Designing a minibinder against a DUF3168 domain-containing protein

A tryptophan on one of the target's strands is the landmark of this site, which mixes aromatic and aliphatic side chains with charged ones and a proline-rich loop. The target is a DUF3168 domain-containing protein, possibly one domain of it, and the binder has 71 residues. Every structure here is predicted and every outcome computed, with nothing measured.

Target sequence: MTIPPPVSPMLAIQGAIRSLLVADAQLQTLGVSVYDYLPENVPYPFIVIGEATEVPANAHDRHGWETVPTLHVWDQYRGFKRVLQIGGRLTALLDHQPLAVPGYDHVVTRFEFAQPLTDPEPPGDIRHLVQRYRVVTAQPV

Starting binder: ESPEELVARVVKKYLPDASFELKLRRFPRRWYSLSVDVPEKGVSREFEFPASQFSEEELERALEAVRRALQ

Predicted starting complex, target first:
Amino acid sequence: MTIPPPVSPMLAIQGAIRSLLVADAQLQTLGVSVYDYLPENVPYPFIVIGEATEVPANAHDRHGWETVPTLHVWDQYRGFKRVLQIGGRLTALLDHQPLAVPGYDHVVTRFEFAQPLTDPEPPGDIRHLVQRYRVVTAQPV
Amino acid sequence: ESPEELVARVVKKYLPDASFELKLRRFPRRWYSLSVDVPEKGVSREFEFPASQFSEEELERALEAVRRALQ
Repeated sequence: MTIPPPVSPMLAIQGAIRSLLVADAQLQTLGVSVYDYLPENVPYPFIVIGEATEVPANAHDRHGWETVPTLHVWDQYRGFKRVLQIGGRLTALLDHQPLAVPGYDHVVTRFEFAQPLTDPEPPGDIRHLVQRYRVVTAQPV
Repeated sequence: ESPEELVARVVKKYLPDASFELKLRRFPRRWYSLSVDVPEKGVSREFEFPASQFSEEELERALEAVRRALQ
């Protein structure tokens, strides 16, 4: 029996995160839309599932992966209240929570980083929250 | 002075052993993503700046966080 070739989980993880976020009733109540690419006329607030980094994390007899997707929350709002509400919900959905990654065994997802930003350029009141999560997976044998 | 030259100068001044990568993102708004690595110490940090607030002062604040991590 041969070990299957390594296959990056990055596409599967991106899809799993998108599916999780679009299905969440609390994010729907907050009025935030979710994108993995950004069309031209997107109303605020929205989340973009951005670029990820990935390294191997092989176990004894399995291919393993540490994949770090970046989530971007964008809002036009005076203050950080709404991006932080959205960011808090994202952490509640992802940090130490199961993630159904098709084709892979999910080990853990960990919150790693957040940075709120203000863009003062007109029209003004633009807020941008960057978050990173480390997703650990293993390929089935 | 280009943004890349500014970062190179400030990083060299504050963290002479560090390497960096600066990326400009343009959509939906212009912003910079800066990664700073000190591989011999195992320290790596990433920072985000709105393009309109990208300045030597903001860089210095970010790099101070890296300096503290090295101690």

Each round makes one swap in the binder and is compared with the running best, which changes only when a swap improves on it.

Q: Round 1 swaps R to G at position 29. This loop arginine lies against target W74, D119, E121 and I126, forms a salt bridge with D119, and hydrogen-bonds to the backbone of E121 and P122. What follows?

A: Predicted affinity falls. The variant cannot be placed reliably, but glycine has no side chain to replace those interactions.

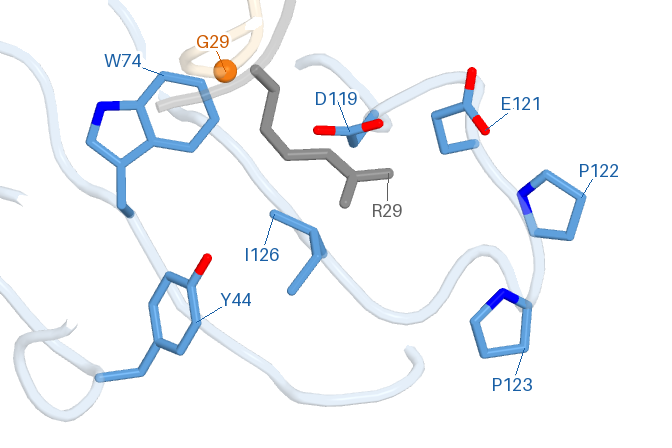
R to G at position 29, with the old side chain gray, the new residue orange, and target residues including W74, D119 and E121 blue. These views use one predicted model apiece and draw its polar contacts as dashes; the text goes by what most predictions agree on, which may be fewer bonds.

Q: Binder loop residue S52 rests against target P120 and E121. How does S to V at position 52 fare?

A: It is predicted to be tolerated, without gain, so serine stays. The binding geometry is uncertain, leaving valine's contacts unknown.

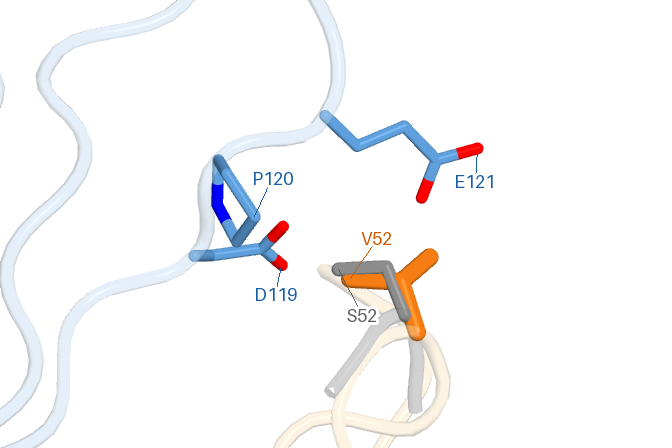
S to V at position 52, beside target D119, P120 and E121.

Q: In the binder's third strand, E48 forms a salt bridge with target R132, touches V130 and makes a backbone hydrogen bond to Q115. What does E to K at position 48 do?

A: The swap is predicted to be damaging. No dependable arrangement emerges, though lysine would plausibly turn attraction to R132 into repulsion.

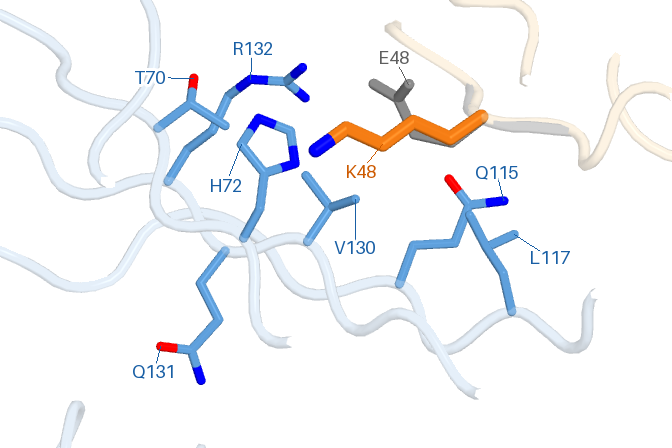
E to K at position 48, overlaid on the earlier pose near target Q115, V130 and R132.

Q: Next comes W to Y at position 31, in the binder's second strand, where tryptophan contacts target H72, W74 and H128. What is the effect?

A: Predicted affinity rises, and Y31 joins the running best. Tyrosine keeps the same partners, although binder F27 eases away from target L38. The smaller ring may fit this aromatic cluster more comfortably.

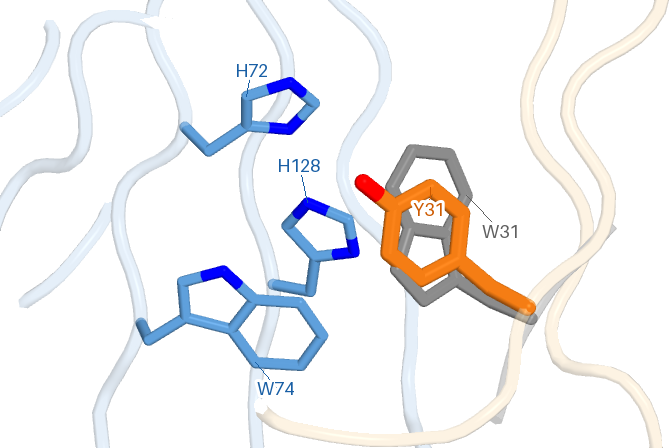
W to Y at position 31, with target H72, W74 and H128.

Q: R25, in the binder's first strand, forms a salt bridge with target E51. What comes of R to Y at position 25?

A: Predicted affinity falls sharply. The complex is too uncertain to read, but losing the positive charge opposite E51 is a likely cause.

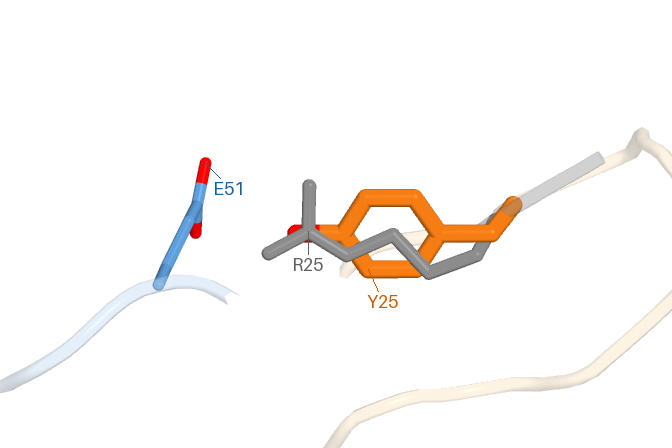
R to Y at position 25, overlaid on the earlier pose beside target E51.

Q: Binder F47, in the third strand, only grazes target Q115. How does F to H at position 47 compare?

A: Predicted affinity holds steady, so the swap is not kept. Histidine touches and hydrogen-bonds to Q115, while binder F27 gains contact with target L38 and P39. Extra contacts need not bring a net benefit.

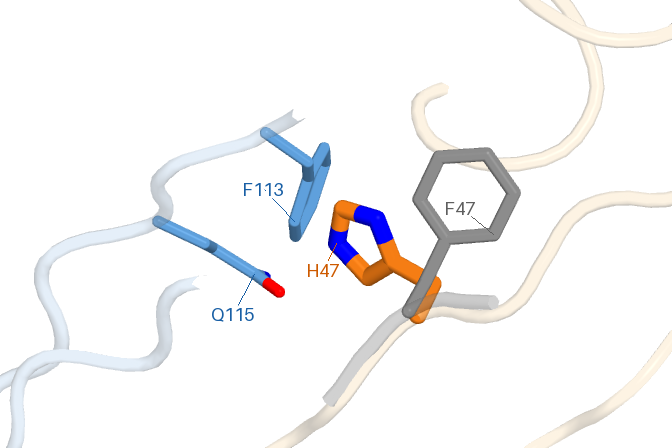
F to H at position 47, near target F113 and Q115.

Q: Round 7 swaps F to R at position 27, a loop residue that now just brushes target L38. What happens?

A: This is predicted to be strongly advantageous, and R27 is carried forward. Arginine lies against L38 and hydrogen-bonds to the backbone of target L38 and P39, while binder P50 gains contact with target D119. The benefit probably comes from donating hydrogen bonds to backbone carbonyls, which a phenyl ring cannot do.

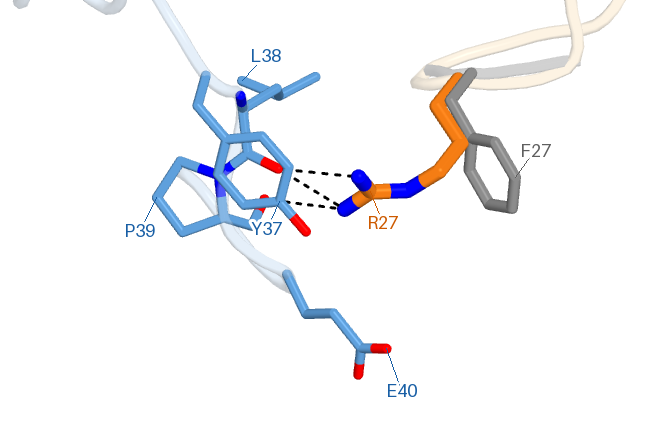
F to R at position 27, with target Y37, L38, P39 and E40.

Q: Third-strand binder residue E46 meets target R132 through packing, a salt bridge and a backbone hydrogen bond. What about E to I at position 46?

A: Isoleucine is predicted to be tolerated but is not adopted. The packing and backbone bond survive, suggesting that this salt bridge is dispensable. Binder E48 also loses its backbone bond to target Q115, and binder P50 its contact with target D119.

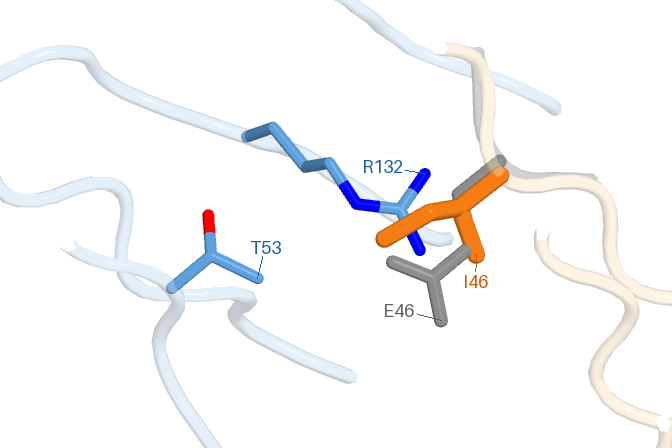
E to I at position 46, beside target T53 and R132.

Q: Binder E48 still engages target Q115, V130 and R132. What results from E to D at position 48?

A: Predicted affinity falls. Aspartate makes the same contacts, so these do not explain the result. Its shorter reach may give them poorer geometry.

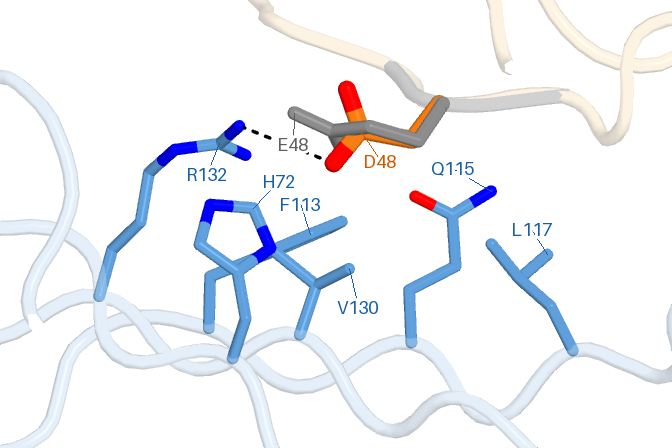
E to D at position 48, with target residues including Q115, V130 and R132.

Q: With Y31 and R27 in the binder, R29 contacts target W74 and I126, pairs with D119 and bonds to the backbone of E121 and P122. What does R to G at position 29 do now?

A: It is predicted to be severely damaging. Glycine scarcely reaches W74 and D119, and binder Y31, P50 and S52 lose contact with target H72, D119 and E121 respectively. Binder R30 gains a backbone bond to D119 and a salt bridge with E121, without making up the loss. R29 seems to brace the surrounding interface.

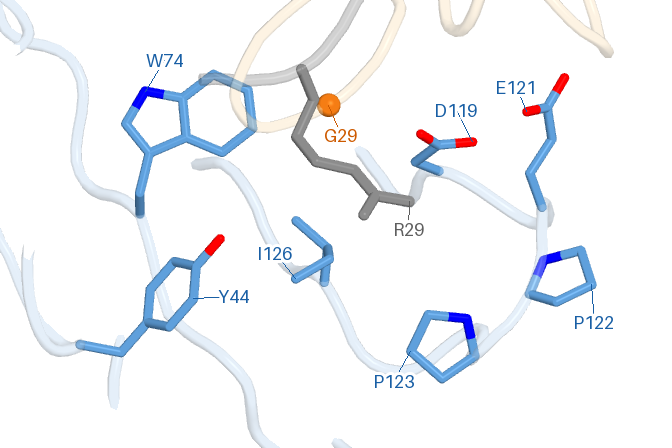
R to G at position 29, with target residues including W74, D119, E121 and I126.

Q: R45, in the binder's third strand, has no consistent partner on the target. How does R to E at position 45 turn out?

A: Predicted affinity falls. Glutamate finds no partner either, and binder P50 loses contact with target D119. Direct contacts offer little explanation, though longer-range charge effects are possible.

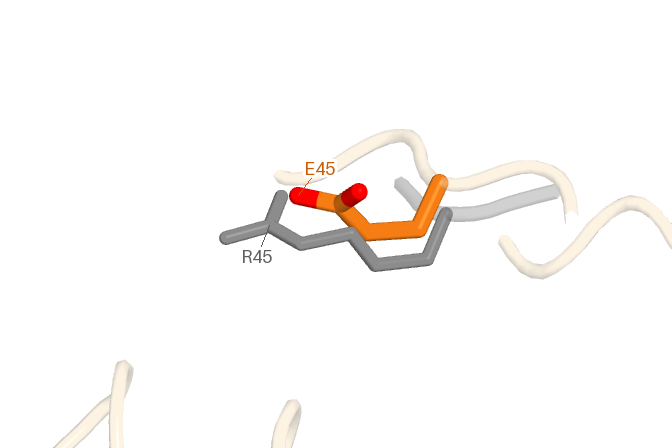
R to E at position 45, with no target residue close enough to draw.

Q: Binder loop residue P28 nestles against target L38, F46 and W74. What follows P to W at position 28?

A: A steep fall in predicted affinity follows, with no trustworthy placement of the binder. Tryptophan may be too large for this hydrophobic patch, and the loop may need proline's rigidity.

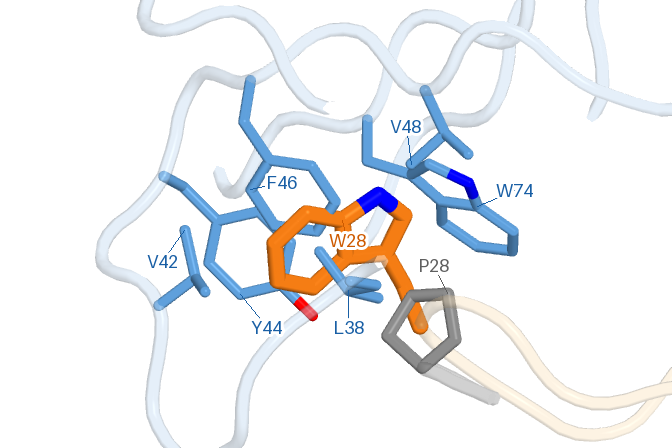
P to W at position 28, overlaid on the earlier pose near target L38, F46 and W74.

Q: Round 13 swaps F to R at position 47, where phenylalanine still only skims target Q115. What is the result?

A: Arginine is predicted to be advantageous and enters the running best. It lies against target F113, and that contact with an aromatic ring may outweigh the apparent costs. Binder R47 and R45 now sit near the like charges of target R132 and R134 respectively, while binder E48 loses its backbone bond to target Q115 and binder P50 leaves target D119.

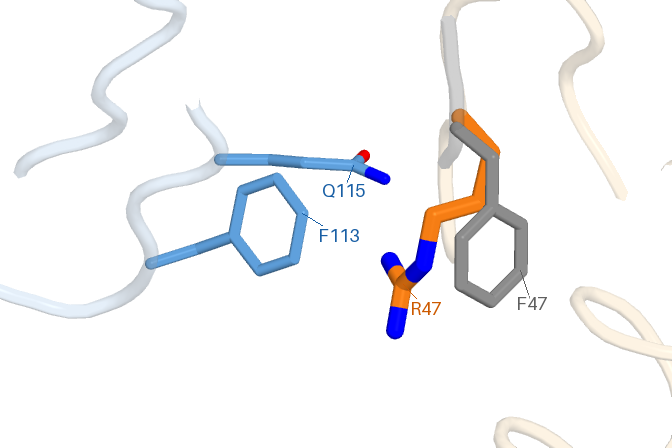
F to R at position 47, beside target F113 and Q115.

Q: With binder R47 against target F113 and near R132, what does R to G at position 47 bring?

A: Predicted affinity falls. Glycine makes only faint contact with target Q115. The close like charges are gone, including that between binder R45 and target R134, but lost F113 packing or a more flexible strand probably matters more.

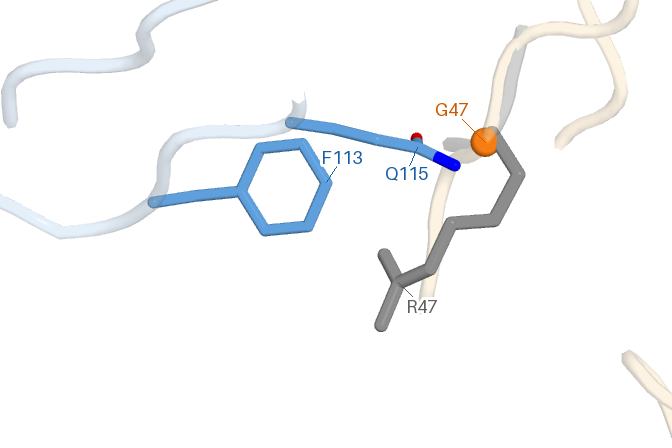
R to G at position 47, beside target F113 and Q115.

Q: Binder S52 now touches target E121. How does S to F at position 52 fare?

A: Phenylalanine is predicted to be highly damaging, and its contacts cannot be assigned with confidence. Given the earlier tolerance of valine, the loop may have room for a modest side chain but not a large ring.

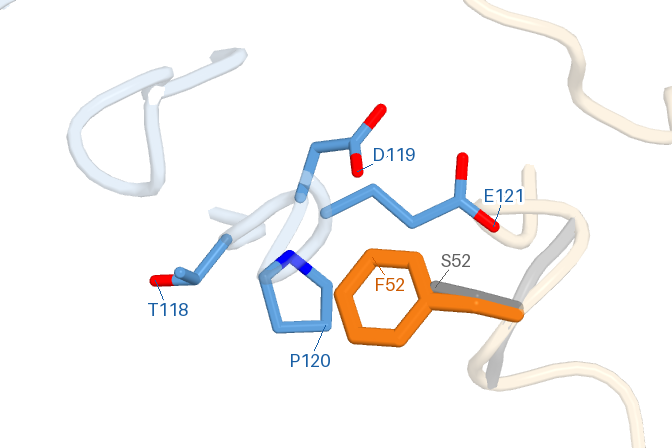
S to F at position 52, overlaid on the earlier pose near target D119, P120 and E121.

Q: Binder E46 retains its packing, salt bridge and backbone bond with target R132. What happens with E to Q at position 46?

A: Predicted affinity is essentially unchanged, and glutamate stays. Like isoleucine, glutamine keeps the packing and backbone bond, again suggesting that charge matters little here.

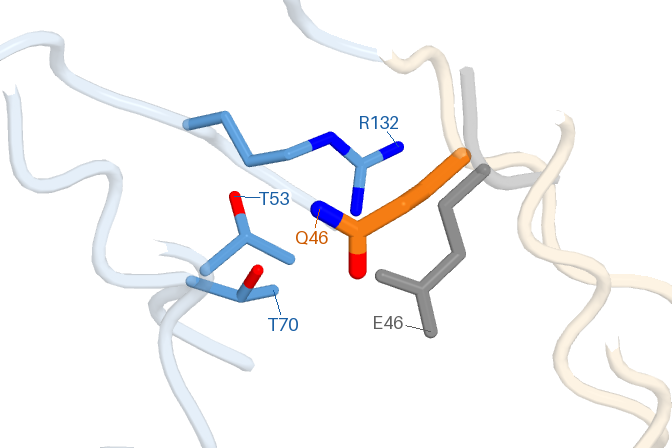
E to Q at position 46, with target T53, T70 and R132.

The overall best carries W to Y at position 31, F to R at position 27 and F to R at position 47. Its predicted affinity is far above that of the start, and its interface is modelled with confidence.

Final binder: ESPEELVARVVKKYLPDASFELKLRRRPRRYYSLSVDVPEKGVSREREFPASQFSEEELERALEAVRRALQ

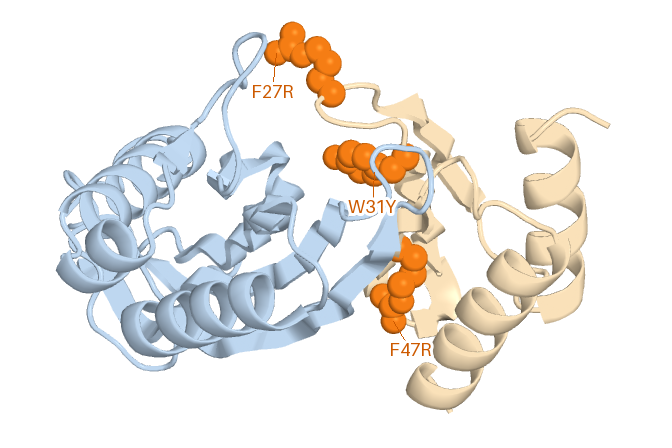
The final complex, with the target pale blue, the binder pale orange and side chains that differ from the start as orange spheres.

Against this target, the predictions favor a binder that meets target W74 with a compact proline at position 28, arginine at 29 and tyrosine at 31. Binder arginines at 27 and 29 supply hydrogen bonds to the target's loop backbones, with R29 also pairing with target D119. A positive charge at binder position 25 suits target E51.

Along the binder's third strand, the predictions favor arginine at 47 against target F113 and the charge and length of glutamate at 48 facing target R132, while position 46 accepts neutral replacements. They argue against glycine at 29 or 47, large aromatic rings at 25, 28 or 52, glutamate at 45, and lysine or aspartate at 48.